Changing a minibinder against a nuclear transport factor 2 family protein

The target is a nuclear transport factor 2 family protein from Microbacterium.

Target sequence: MRVVVESLLAEQAALLRRGEVRALAARYSADAQIVHSGGVAAGRDEIEAVFAAQFAEGVVLESLNEVGRGDDCVNYRAVLTVGGARIAVAGTFVLRDGEIWRHTTIVTTDS

Starting binder sequence: NEAPHGPGTPSFDRFINRFLGLAIEFEFARRRGDVATARRVLESLKRLPARTRVARRLVRRLKRRVREFLAAA

A model of the two together, with the target as the first chain:
Amino acid sequence: MRVVVESLLAEQAALLRRGEVRALAARYSADAQIVHSGGVAAGRDEIEAVFAAQFAEGVVLESLNEVGRGDDCVNYRAVLTVGGARIAVAGTFVLRDGEIWRHTTIVTTDS
Amino acid sequence: NEAPHGPGTPSFDRFINRFLGLAIEFEFARRRGDVATARRVLESLKRLPARTRVARRLVRRLKRRVREFLAAA
Repeated sequence: MRVVVESLLAEQAALLRRGEVRALAARYSADAQIVHSGGVAAGRDEIEAVFAAQFAEGVVLESLNEVGRGDDCVNYRAVLTVGGARIAVAGTFVLRDGEIWRHTTIVTTDS
Repeated sequence: NEAPHGPGTPSFDRFINRFLGLAIEFEFARRRGDVATARRVLESLKRLPARTRVARRLVRRLKRRVREFLAAA
């Protein structure tokens, strides 16, 4: 399935809410990276494990909103719940050839 | 005194980033059967400062999962 900027976040949110970790990883290219505060997940197997770990820890997506869009990238803000605590995150998806190629994310102190 | 460390503070952000990184590292280890890495994650969890009730609960739950994996290995 081709990933496009227009529906990227809606599709991502739906898969996250359903806990479909294998389908989430399939949206990333074979050489994709998620760059997060704890390190880098490189390739689909490691990316699937990132989502599986989040699901296992009970991470729940509360909201996912676009805050900027380019031709091949989307900036977003999200609110997650982890162990009953609400956490604000920000990130960017960069697309290449209909797949997510780079994904950055960071926990922020949001007001 | 949890107020300066609760959700929405830089202290909690540092905790949650480190905690989630360890959870991810454990999941990598579990999927590969990597007992040595899982042991290192457990030791890292023991040393992770958890200054709120929420943080302590999260760490306790992950430690239990890591210990269960190690006991089955």

Every structure and every gain or loss in binding described here is a computer prediction, not a measurement.

Q: The starting binder is the first working design. Its loop residue T9 only brushes target T109. What does T9Q do?

A: The design ranks about level with the start, and the change is not kept. Q9 makes no lasting contact with the target, and the threonine probably had little to lose.

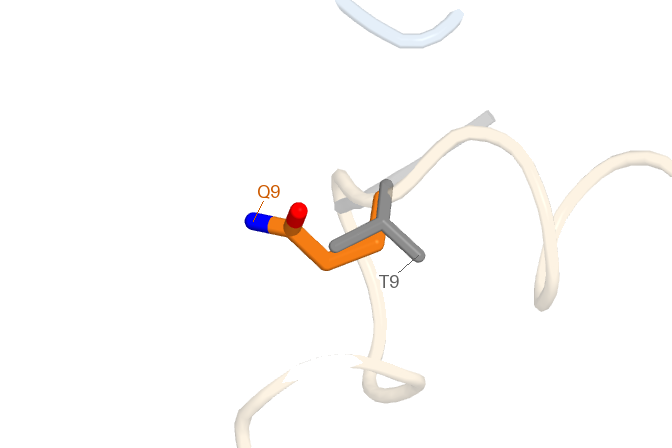
T9Q is shown with the old side chain in gray and the new one in orange, while target residues, blue in these close-ups, are too distant to be drawn. Throughout, dashed lines are the polar contacts of just the one model drawn; a bond that most other predictions lack is treated as absent in the text.

Q: Binder R31, in helix 1, rests against target E48 and A49 and forms a salt bridge with E48. How does R31E fare?

A: It scores below the working design. E31 puts a negative charge beside target E48, so repulsion likely replaces attraction. Binder F28 picks up a contact with target D45, which does not make up the difference.

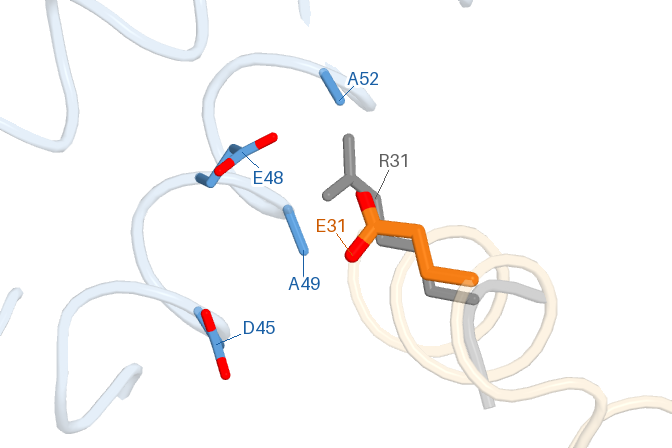
R31E is shown with target D45, E48, A49 and A52.

Q: In helix 3, binder L62 grazes target E57. What follows from L62Y?

A: The design ranks far lower, and the model cannot place the binder with confidence. So faint an original contact does not explain the drop. One possibility is that the larger ring disturbs the binder's own helix packing.

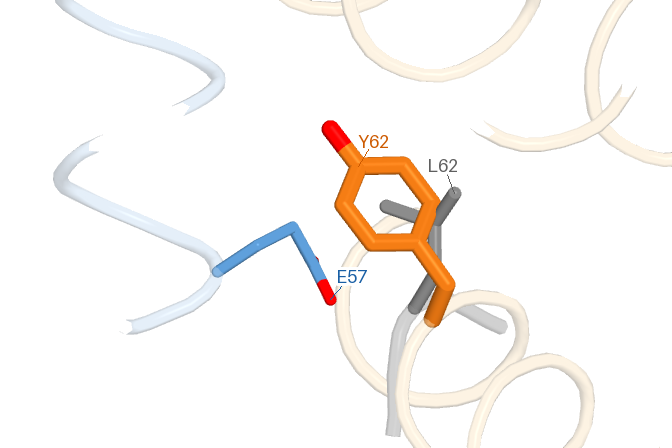
L62Y is shown with target E57.

Q: R31K puts another positive side chain where the binder's arginine meets target E48 and A49. How does it compare?

A: This design ranks lower, so R31 stays. K31 still forms the salt bridge with target E48 but loses the packing against E48 and A49. Charge alone seems insufficient here: arginine's broad, flat end probably supplies surface contact that neither lysine nor glutamate matches.

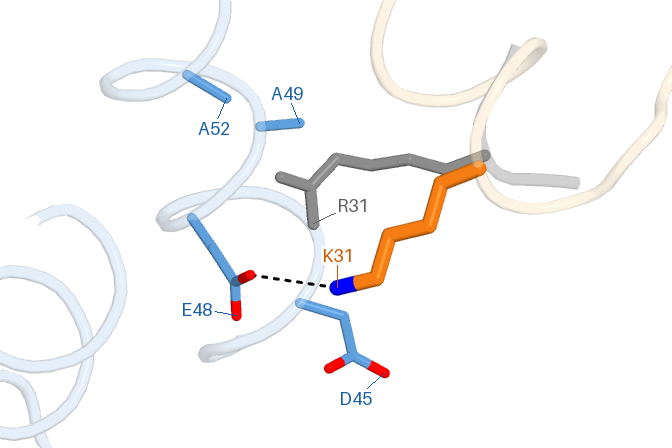
R31K is shown with target D45, E48, A49 and A52.

Q: Binder P10, at the beginning of helix 1, lightly touches target T109. What is the effect of P10R?

A: The ranking hardly moves, and the proline is retained. R10 finds no stable partner on the target, suggesting that this position lies at the margin of the interface.

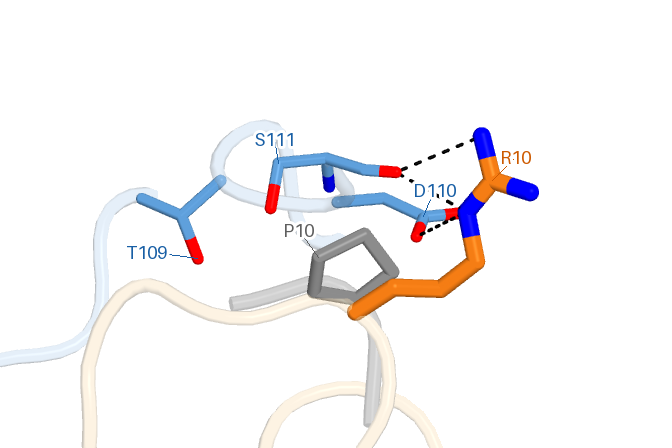
P10R is shown with target T109, D110 and S111.

Q: Binder L58, in helix 3, sits against target V82. What happens with L58G?

A: The result scores below the working design. G58 has no side chain to reach the target, and binder I16 also loses its contact with V82. The leucine probably completes a small hydrophobic cluster, and glycine may loosen the helix as well.

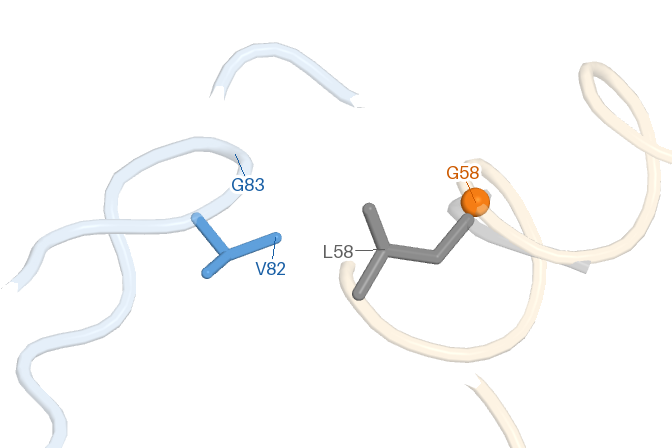
L58G is shown with target V82 and G83.

Q: Binder F12, in helix 1, covers the target strand residues A85 and I87. Where does F12L rank?

A: It ranks lower. L12 reaches target I87 but not A85. Binder P7 also parts from target A85, and binder I16 from target V107, although binder V54 gains a contact with target G83. Leucine is hydrophobic too, but apparently lacks the shape to span this patch.

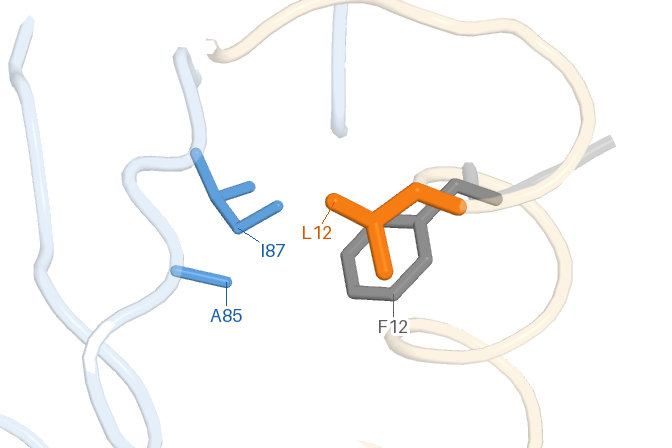
F12L is shown with target A85 and I87.

Q: Binder E27, in helix 1, lies across A49, A52 and A53 of a target helix. What comes of E27I?

A: The design scores far below the working design. I27 touches target A49 and A53 but misses A52, and binder R31 loses its contact with target A49. An alanine surface might seem to invite a hydrophobic partner, yet the longer, flexible glutamate probably fits it better than a branched side chain. It may also help position R31, one helical turn away.

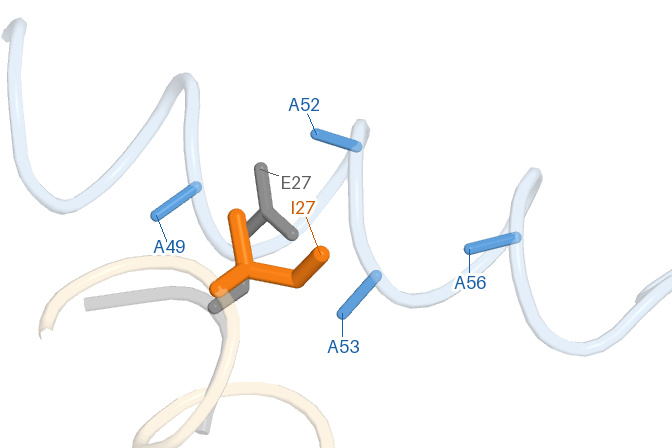
E27I is shown with target A49, A52, A53 and A56.

Q: Next door, binder F28 contacts target E46 and A49. What does F28I do?

A: It ranks higher and becomes the working design. I28 keeps only the contact with target E46, and binder I24 loses touch with target A53. However, binder R32 now forms a salt bridge with target E46, and binder R61 makes a hydrogen bond to the backbone of target A56. The smaller side chain may let the binder settle so that these arginines reach their partners.

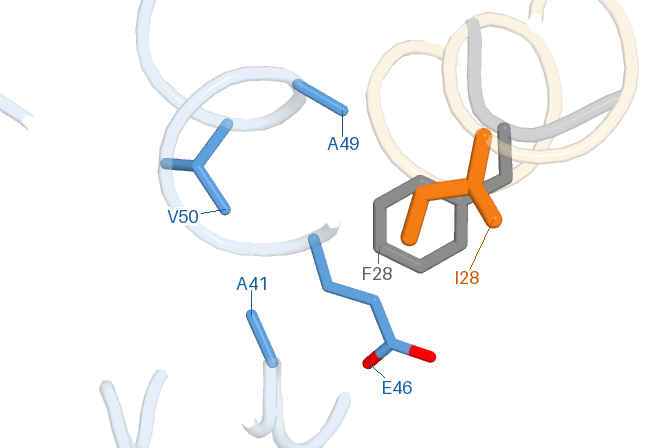
F28I is shown with target A41, E46, A49 and V50.

Q: With F28I in place, L58F swaps the binder leucine beside target V82 for an aromatic residue. What is the outcome?

A: The design falls below the working design. F58 touches target V82 and G83, but binder I16 loses target V82 and V107, and binder D13 loses its hydrogen bond to the backbone of target T109. The ring may push helix 1 out of place. Since glycine also ranks lower, this site seems to suit a medium-sized side chain.

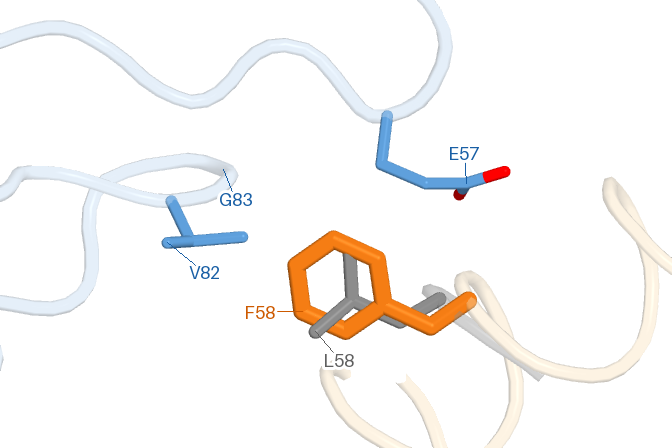
L58F is shown with target E57, V82 and G83.

Q: Binder I16, in helix 1, nestles among target V82, I87 and V107. How does I16M fare?

A: It scores above the working design and is carried forward alongside F28I. M16 touches the same hydrophobic residues, while binder N17 gains a hydrogen bond to the backbone of target V107 and binder V54 gains a contact with target A85. Unbranched, flexible methionine probably adapts to this patch and lets its neighbors sit more snugly.

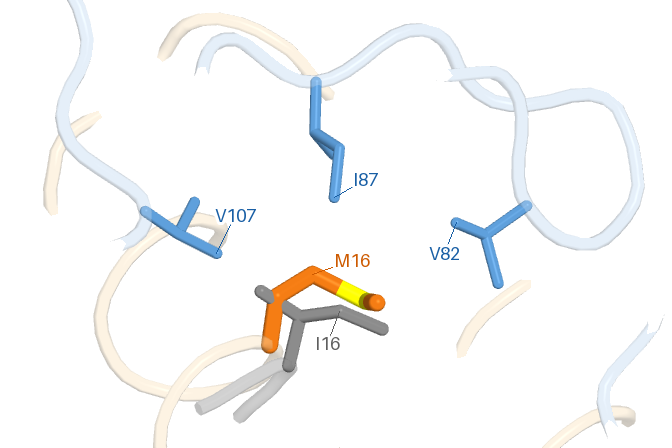
I16M is shown with target V82, I87 and V107.

Q: Binder R57, in helix 3, donates a hydrogen bond to the backbone of target G83. What does R57N change?

A: The ranking stays about the same, and the change is not adopted. N57 has no persistent contact with the target, and binder V54 loses target G83 and A85. These contacts around the target's loop appear to contribute little.

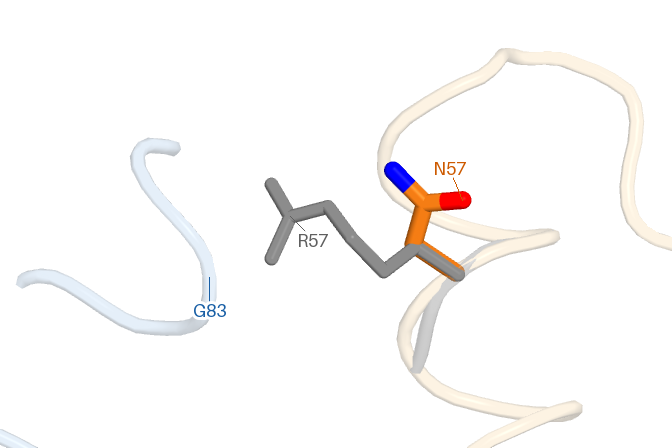
R57N is shown with target G83.

Q: Binder F19, in helix 1, leans against target E57. Where does F19H land?

A: It scores roughly level with the working design, which keeps F19. H19 forms a hydrogen bond with target E57 in place of the packing, in what looks like an even trade.

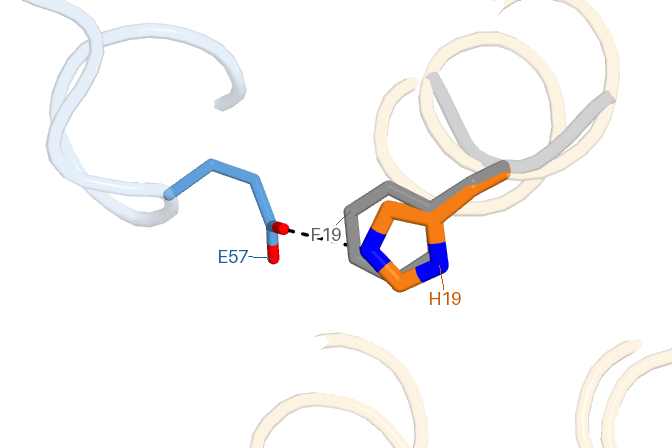
F19H is shown with target E57.

Q: From helix 3, binder R65 forms a salt bridge with target E57. What about R65K?

A: It ranks neither clearly higher nor lower, and R65 remains. K65 preserves the salt bridge and adds a hydrogen bond to the backbone of target A56. Unlike binder position 31, this site seems to accept either positive residue, perhaps because the arginine offers mainly its charge.

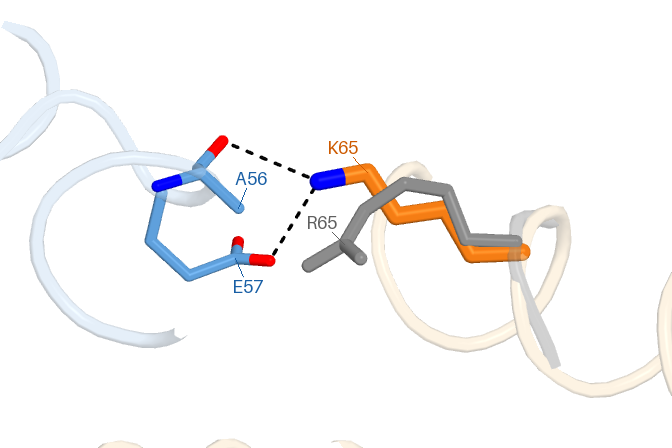
R65K is shown with target A56 and E57.

Q: Binder L20, in helix 1, makes only glancing contact with target I87 and V107. What results from L20F?

A: The design scores about the same and is set aside. F20 presses against target V59, I87 and V107, so there is evidently room for a ring. The contacts do not explain why the extra packing brings no gain.

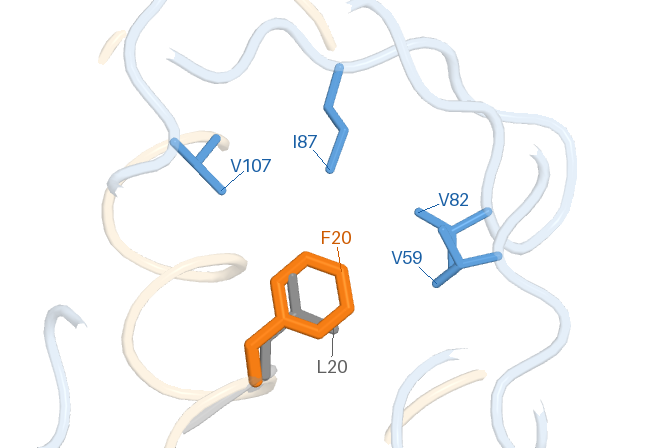
L20F is shown with target V59, V82, I87 and V107.

Q: E27Y places an aromatic residue where the binder's glutamate crosses target A49, A52 and A53. How does it rank?

A: It ranks lower. Y27 leaves target A49 and A52, contacting A53, A56 and E57 instead and hydrogen bonding to E57. Binder F19 and A23 both lose that target glutamate. New contacts from binder D13 to target T109 and from binder R65 to the backbone of target A56 do not compensate. Like isoleucine, tyrosine fails to cover the same alanine surface, and it seems to displace its neighbors too.

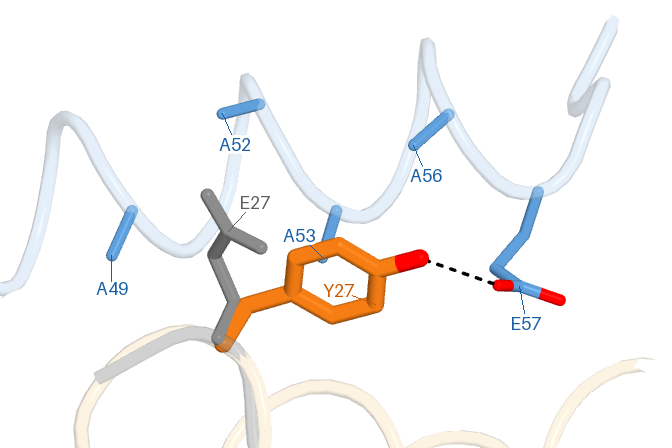
E27Y is shown with target A49, A52, A53, A56 and E57.

Q: F12Y adds a hydroxyl to the binder ring that covers target A85 and I87. What happens?

A: The design scores below the working design. Y12 hydrogen bonds to the backbone of target R86 and contacts R86 and I87, but leaves A85. Binder P7 also loses target A85, binder M16 loses target V82, and binder V54 loses target G83. The hydroxyl may draw the ring out of position. Leucine and tyrosine both give up target A85, which suggests that covering it matters.

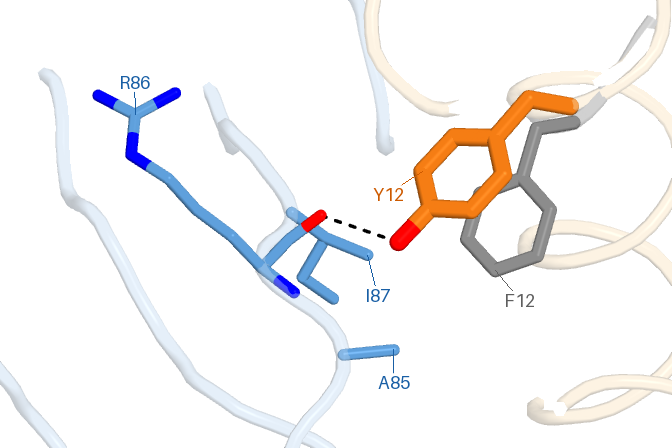
F12Y is shown with target A85, R86 and I87.

The best design overall is I16M/F28I. It ranks far higher than the start, and its interface is predicted with confidence.

Final binder sequence: NEAPHGPGTPSFDRFMNRFLGLAIEFEIARRRGDVATARRVLESLKRLPARTRVARRLVRRLKRRVREFLAAA

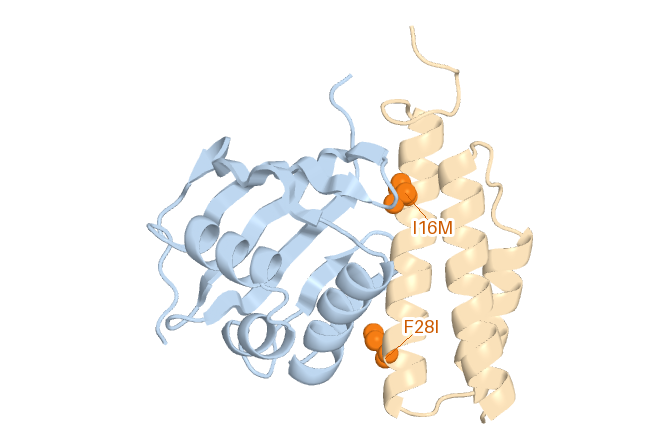
The final complex is shown with the target in pale blue, the binder in pale orange and the changed side chains, M16 and I28, as orange spheres.

For this target, the predictions favor well-fitted hydrophobic side chains over its V82, A85, I87 and V107. On the binder, that means phenylalanine at 12, flexible methionine at 16 and medium-sized leucine at 58. Beside them, binder D13 and N17 make hydrogen bonds to target T109, S37 and V107, although neither position is varied here.

Along the target's acidic, alanine-rich helix, the predictions favor binder E27 across the alanines, a compact isoleucine at 28, and arginine at 31 against target E48. Binder R32 pairs with target E46, and binder R61 and R65 with target E57, with lysine serving about as well at 65. Binder positions 9, 10, 19, 20 and 57 tolerate the changes tried without benefiting from them.

The predictions argue against a negative charge facing target E48, lysine at binder position 31, isoleucine or tyrosine at 27, leucine or tyrosine at 12, glycine or phenylalanine at 58, and tyrosine at 62. A new contact is best judged together with what it costs the neighboring residues.